A surface made of helices, strands and a short loop poses a mixed chemical problem: a binder must satisfy exposed backbone groups, cover nonpolar patches and accommodate charges of both signs. The target here, a SnoaL-like domain-containing protein from Streptomyces, presented such a site to a nanobody.

Target sequence: MTVPTSREVLEGFLSALQAHGARQAFERYAVEDYVQHNPNAGKGREGAIAYLEEEAAKGGRATVKRIIGDGEMVALHLHMEFADGSPDLAIVDIWRVENGKLVEHWGVAQEISKASVSAMF

Starting nanobody: EVQLQASGGGFVQPGGSLRLSCAASGYTLSNGTMGWFRQAPGKEREFVSAIGPGKFQITYYADSVKGRFTISRDNSKNTVYLQMNSLRAEDTATYYCAPGVGFPSSKEDFTEQYWGQGTQVTVSS

This is the structural model for those sequences.
């Protein structure tokens, strides 16, 4: 059995997230002792699941802009749009991958500004 | 019995735009991931773009089309669209839509579903 690259793991996770939702995607692709550094989420894998389920309930659209990765680290650059009127966000999510599983995550978010003199993507 | 019909192709100059449509019968497009693929003569079918189901849609694009193509859907018309801008000669292909599309390199992807006839896009001076 071939060990997938970190990009393949992330793309598998995103495919599962689209098709089956956060719980199944995390249970398939993230280790049980997953470490989450998002200050707005609860602890660990369960906290990440609950956070994404809550965000998904708002409705909207996530556009993948870039996936950058090599070795054990992979980053996802995305544009979040929310149907509930919340501000759009530019997000970078970073994961550490071990043995074909997501093991650790960091994220940063920046509100999209129409006042920006440069395109934000 | 699922039927997917891609349409909106044609001849266009480099730099031009086209909007493709994918209409479905026997299948409710809002229930699953939908995607666009293309195939030029003598080449393998390649991924173009996908849009996820539900209230919160994940969209993604092949690197070759990012920034130029936009996927969307209108659930009231049971239709998925591909807006193609800044077209180039290398975009010439037959374009197909399909349900159940995952990310291109995923080994855990959903099996691609039935392919319709496709619609020809030709970008030429």
């Amino acid at each position: 059995m071939t060990v997938p690259t970190s990009r393949e793991v992330l793309e598998g996770f995103l495919s599962a997230l689209q098709a089956h939702g956060a719980r199944q995607a995390f249970e398939r692709y993230a280790v049980e002792d997953y470490v989450q550094h998002n200050p707005n989420a609860g602890k660990g894998r369960e906290g990440a699941i609950a956070y994404l389920e809550e965000e998904a309930a708002k409705g909207g659209r996530a556009t993948v802009k870039r996936i950058i990765g090599d070795g054990e680290m992979v980053a996802l650059h995305l544009h979040m749009e929310f149907a509930d009127g919340s501000p759009d966000l530019a997000i970078v999510d970073i994961w550490r991958v071990e043995n074909g599983k997501l093991v650790e995550h960091w994220g940063v978010a920046q509100e999209i500004s129409k006042a920006s003199v440069s395109a934000m993507f | 019995e699922v039927q997917l019909q891609a349409s909106g192709g044609g001849f266009v100059q480099p730099g031009g735009s086209l909007r493709l449509s994918c209409a479905a019968s026997g299948y409710t497009l809002s229930n699953g991931t939908m995607g666009w693929f293309r195939q030029a003569p003598g080449k393998e079918r390649e991924f173009v773009s996908a849009i996820g189901p539900g209230k919160f849609q994940i969209t993604y694009y092949a690197d070759s089309v990012k920034g130029r193509f936009t996927i969307s859907r209108d659930n009231s018309k049971n239709t998925v669209y591909l807006q193609m801008n800044s077209l180039r000669a290398e975009d010439t292909a037959t374009y197909y839509c399909a349900p159940g599309v995952g990310f291109p390199s995923s080994k855990e992807d959903f099996t691609e579903q039935y392919w319709g006839q496709g619609t020809q896009v030709t970008v030429s001076s």

All structures were computer models, and every effect on binding was predicted by scoring them, not measured. Residues are numbered sequentially along each chain, without an antibody numbering scheme.

At the start, the binder's CDR2 made backbone hydrogen bonds with target Gly60, Ala62 and Val64, while CDR3 met the helix bearing target Glu11 and Ser15. Each mutant was made from, and compared with, the best design so far, called the parent sequence.

The first mutant combined I58N and S105N. Binder Ile58 had rested against target Leu17 and Gln18, and binder Ser105 had hydrogen-bonded to target Glu11. The modelled interaction became much weaker. The mutant could not be placed reliably; losing a nonpolar side chain at 58 was a plausible cause, but neither substitution was tested alone.

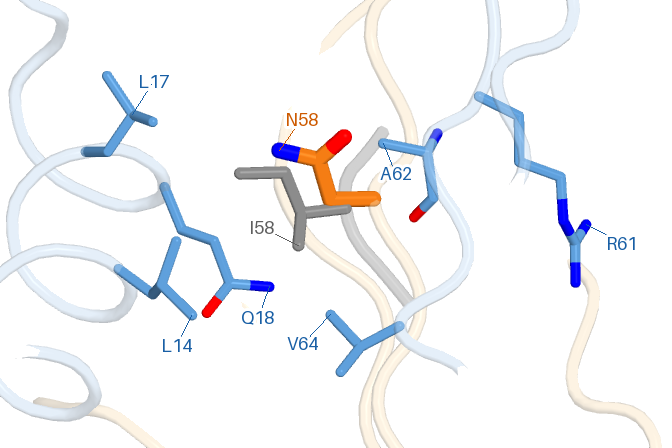
I58N laid onto the parent's pose near target Leu17, Gln18 and Val64, with the old side chain gray, the new one orange and target residues blue. Only one of the repeated predictions is pictured each time, with dashes for its possible hydrogen bonds; the description keeps to bonds found in a majority of the models.

I51V and E108D changed binder Ile51, which grazed target Gln18 and Arg61, and binder Glu108, which had no steady partner. By the score, the mutant was about equal to the parent sequence, which was retained. Asp108 formed a salt bridge with target Arg28, but an exposed ion pair may barely repay the cost of displacing water.

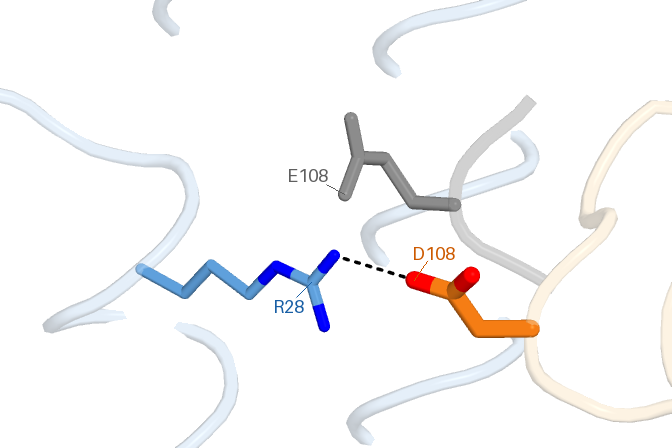
E108D beside target Arg28, with the old binder laid onto the new pose.

F56Y added a hydroxyl to binder Phe56, whose contacts were target Ala56, Gly59 through Ala62, and Met80. This mutant was far inferior by the score. No dependable pose emerged, though the largely nonpolar niche may have offered the hydroxyl neither room nor a partner.

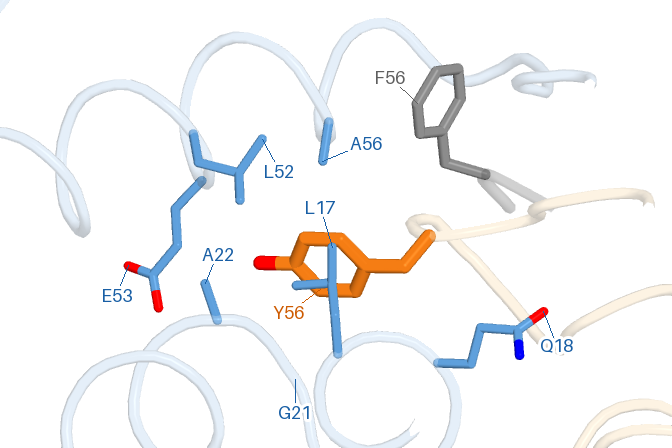
F56Y with target residues including Leu17, Gln18, Leu52 and Ala56.

T33P was paired with T59K. Binder Thr33 only brushed target Gln18, whereas binder Thr59 lay against target Arg61 and hydrogen-bonded with Ala62, Thr63 and Val64. The modelled interaction weakened greatly, and the pose became uncertain. Lysine might have been repelled by target Arg61, or proline might have distorted CDR1.

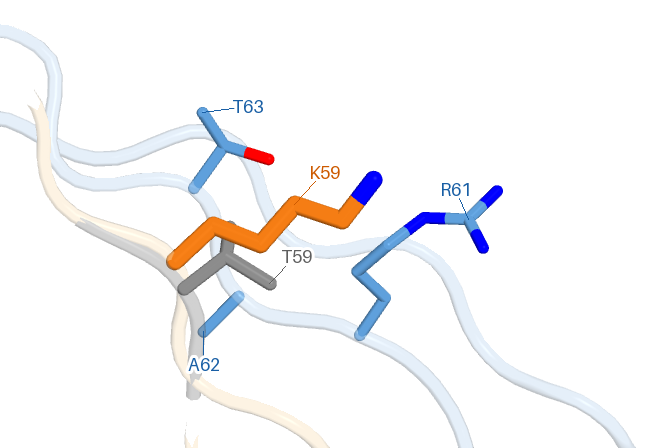
T59K beside target Arg61, Ala62 and Thr63.

In CDR3, P104D and F110Y replaced a proline lightly touching target Glu11 and a phenylalanine without a persistent contact. The result was inferior by the score. Asp104 brought negative charge close to Glu11, and binder Ser105 lost its backbone hydrogen bond to that residue. Repulsion seemed the likelier cause, since Tyr110 also lacked a steady contact.

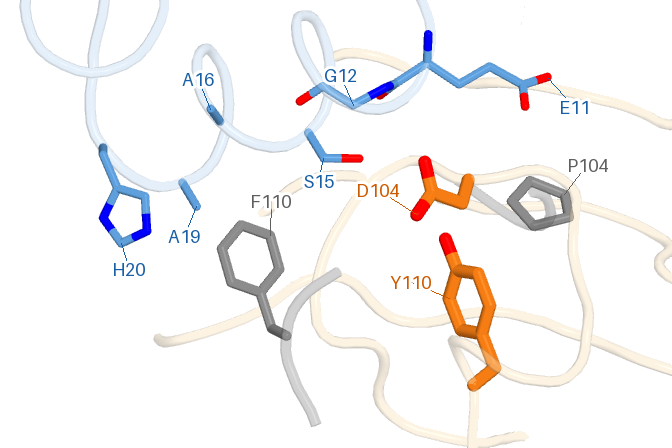
P104D and F110Y with target Glu11, Ser15, Ala19 and His20.

P53S replaced a binder proline at the fringe of target Gln18. The modelled interaction was essentially unchanged, and the substitution was not kept. Binder Ser53 and Phe56 gained backbone hydrogen bonds to Gln18, while binder Ser105 lost one to target Glu11, so gains and losses may have cancelled.

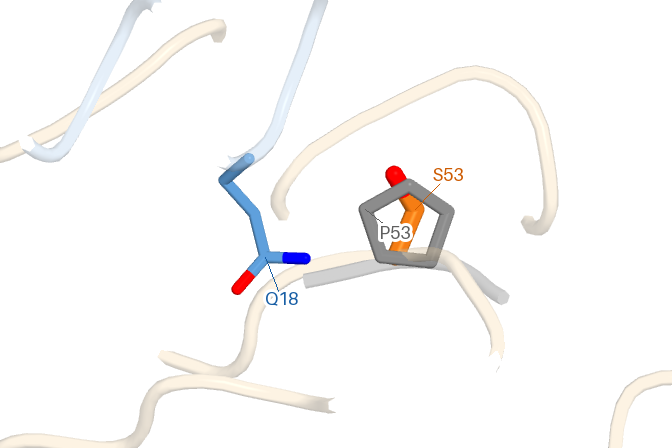
P53S beside target Gln18.

F56L put a branched aliphatic side chain where binder Phe56 had met target Ala56, Gly59 through Ala62, and Met80. The mutant was superior by the score and became the parent sequence. Leu56 kept all those partners, binder Thr33 settled against target Gln18, and binder Tyr61 gained a hydrogen bond to target Arg61. Taken with F56Y, this suggested a niche suited to a compact nonpolar group.

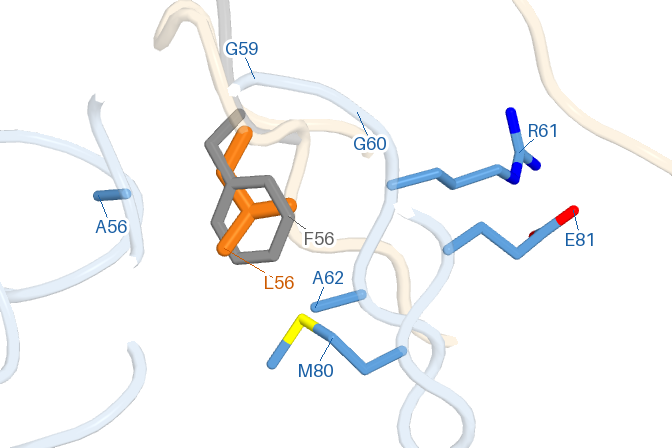
F56L among target Ala56, Gly59, Gly60, Arg61, Ala62 and Met80.

K55S shortened binder Lys55, whose backbone paired with that of target Gly60. The modelled interaction grew weaker. Ser55 preserved that bond and added another to the backbone of target Ala56, so the contacts did not explain the loss.

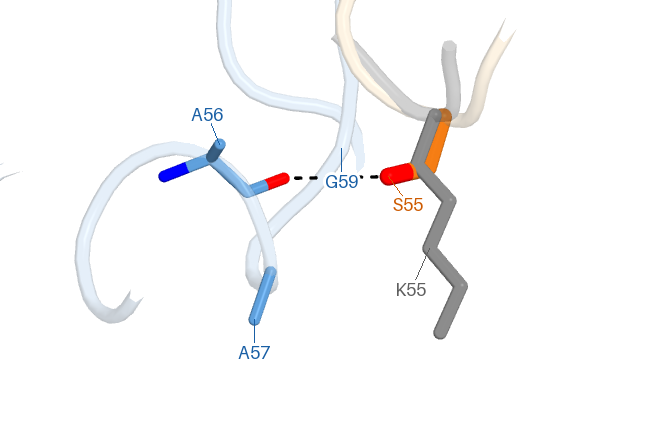
K55S near target Ala56, Ala57 and Gly59.

T33A and Q57I altered binder Thr33, now against target Gln18, and binder Gln57, bonded through its backbone to target Gly60 and Ala62. The pair proved inferior by the score. Ile57 kept the backbone bonds, but Ala33 scarcely reached Gln18, and binder Leu56 and Ile58 lost their packing with target Ala62 and Leu17, respectively. Either substitution could have loosened the fit.

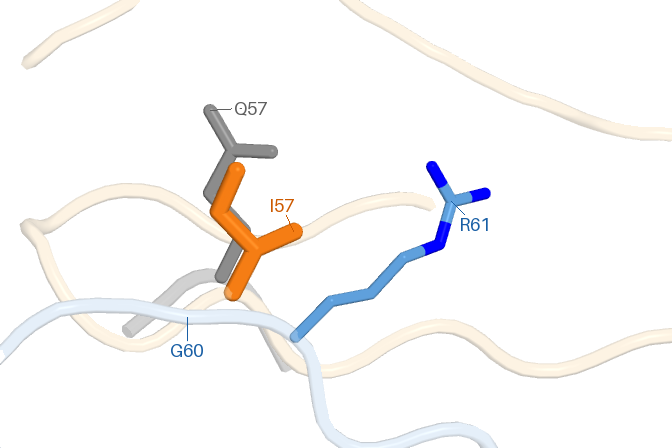
Q57I beside target Gly60 and Arg61.

P104G and S105P moved a proline one place along CDR3, where binder Pro104 had grazed target Glu11 and Ser105 had hydrogen-bonded to it. A weaker modelled interaction followed. Gly104 held no steady contact, and Pro105 only skimmed Glu11. Proline has neither a backbone NH nor a hydroxyl, which probably mattered, although glycine may also have made the loop too flexible.

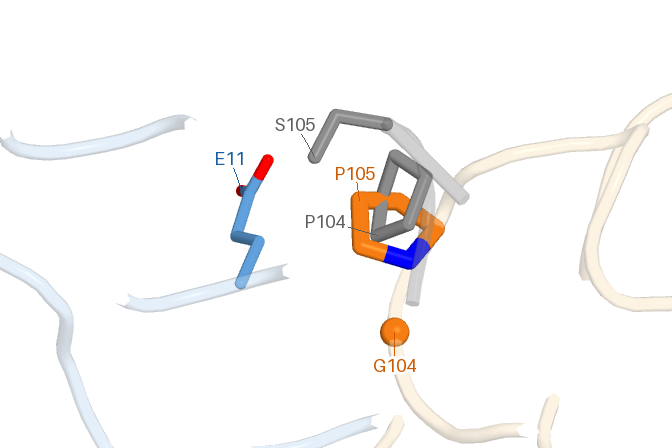
P104G and S105P near target Glu11, with the old binder laid onto the new pose.

Q57Y and T59H placed rings at two binder positions whose backbones had paired with target Gly60, Ala62 and Val64. By the score, the mutant was markedly inferior. Its pose was too uncertain to interpret, but bulkier side chains could have crowded the paired strands.

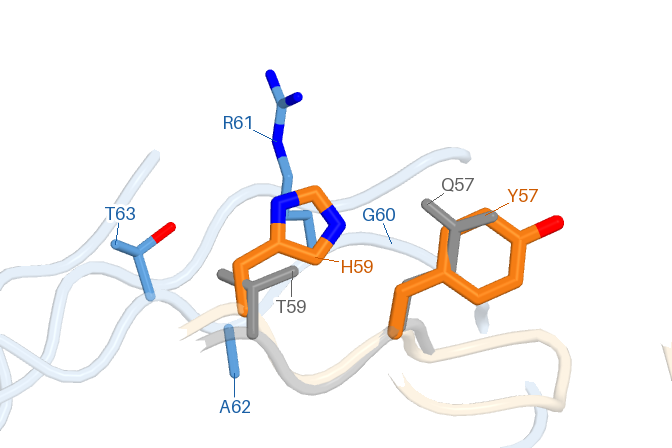
Q57Y and T59H along target Gly60 through Thr63.

F103L came with P104K. Binder Phe103 had covered target Glu11, Leu14, Ser15 and Val64, while Pro104 barely reached Glu11. The modelled interaction got weaker. Lys104 formed a salt bridge with Glu11, but binder Ser105 lost its hydrogen bonds there, and Leu103 leaned on target Gln18 instead of the old patch. The new ion pair apparently could not offset these losses.

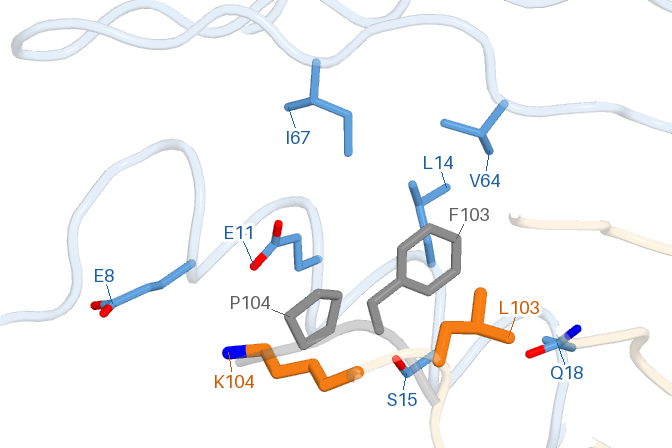
F103L and P104K with target Glu11, Leu14, Ser15, Gln18 and Val64.

A50L and S105R enlarged binder Ala50, in marginal contact with target Gln18, and binder Ser105, hydrogen-bonded to target Glu11. The modelled interaction became stronger, and both substitutions joined F56L in the parent sequence. Arg105 kept the backbone bond, formed a salt bridge with Glu11 and lay against target Arg7 despite their like charges. Binder Tyr60 gained a hydrogen bond to Arg7, and both it and Phe103 reached target Ile67. Leu50 remained peripheral, so arginine offered the more visible explanation, though its contribution was not isolated.

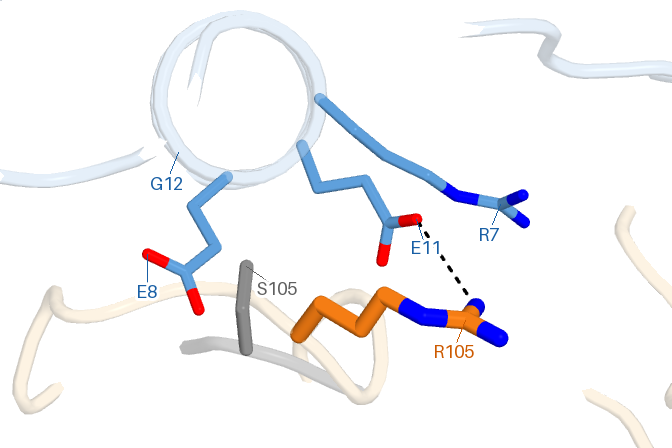
S105R among target Arg7, Glu8, Glu11 and Gly12.

S106P replaced a binder serine that lightly touched target Glu8, Glu11, Gly12 and Ser15. This mutant was inferior by the score. Pro106 had no lasting contact, binder Arg105 drew away from target Arg7, and binder Tyr60 left target Ile67. Proline's restricted backbone may have reshaped the loop.

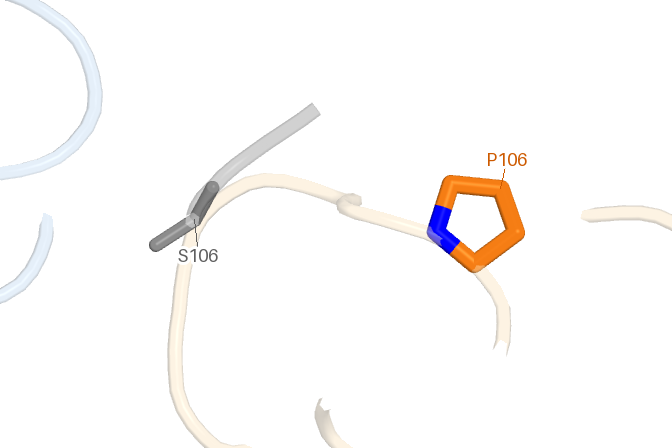
S106P, with the old binder laid onto the new pose and no target residue near enough to draw.

T33A was then made alone, in a parent sequence where binder Thr33 only brushed target Gln18. The modelled interaction became far weaker. Ala33 had no steady contact, and packing was lost between binder Leu56 and target Gly59 and between binder Tyr60 and target Ile67. So slight a direct contact could hardly explain the result; threonine perhaps supported the binder's own loops.

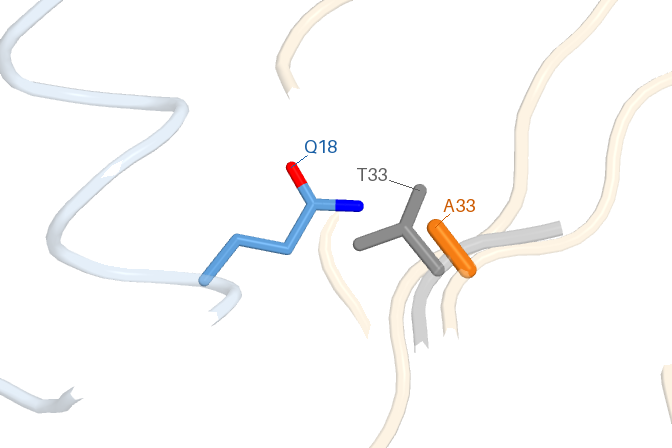
T33A beside target Gln18.

I51D and F103A removed two nonpolar binder side chains: Ile51 grazed target Gln18 and Arg61, and Phe103 covered target Glu11, Leu14, Val64 and Ile67. The mutant was greatly inferior by the score. Asp51 made a salt bridge with Arg61, but Ala103 hardly touched the helix, and binder Leu56 and Thr59 lost some contacts. Uncovering the nonpolar patch was a likely cost, and aspartate may also have disturbed CDR2.

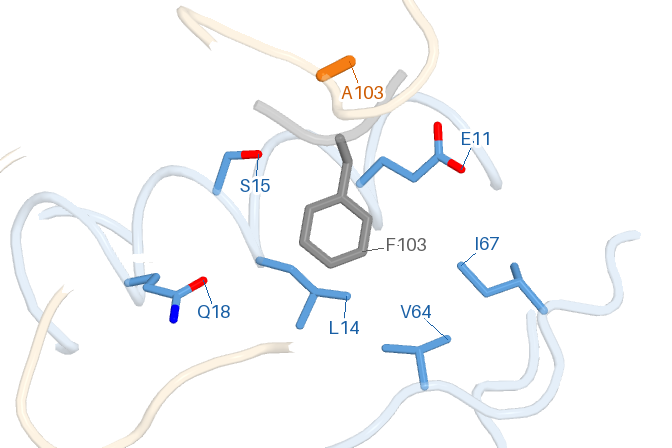
F103A with target Glu11, Leu14, Ser15, Val64 and Ile67.

The best design overall carried A50L, F56L and S105R, and was far superior to the start by the score.

Final sequence: EVQLQASGGGFVQPGGSLRLSCAASGYTLSNGTMGWFRQAPGKEREFVSLIGPGKLQITYYADSVKGRFTISRDNSKNTVYLQMNSLRAEDTATYYCAPGVGFPRSKEDFTEQYWGQGTQVTVSS

Its confidently modelled interface also included salt bridges from binder Lys107 and Glu108 to target Glu8 and Arg28, respectively, while binder Phe110 rested on a patch around target Ala16 and Ala19.

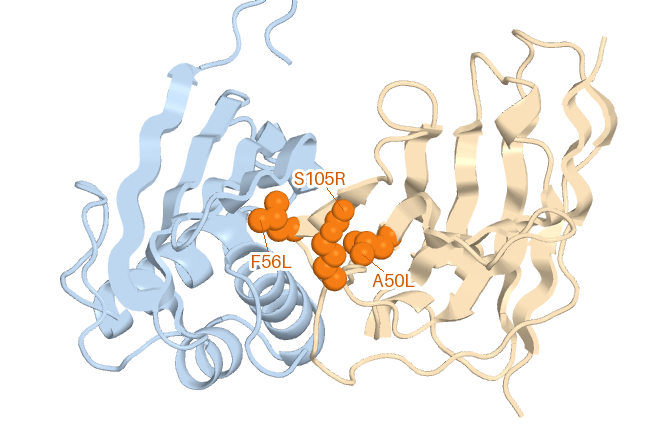
The whole final complex, with the target pale blue, the binder pale orange and the side chains changed by A50L, F56L and S105R as orange spheres.

The predictions favored a binder whose backbone at 55, 57 and 59 paired with target Gly60, Ala62 and Val64, supported by nonpolar packing. They preferred compact leucine at binder position 56 to either aromatic residue tried, lysine to serine at 55, and threonine to alanine at 33. With less certainty, because these substitutions came in pairs, they favored nonpolar isoleucine at 58, small threonine at 59, a phenyl ring at 103 over target Leu14 and Val64, and arginine at 105 facing target Glu11, accompanied by leucine at 50. They argued against long or bulky residues at binder position 59, negative charge at 104, proline at 105 or 106, and salt bridges gained at the expense of existing packing.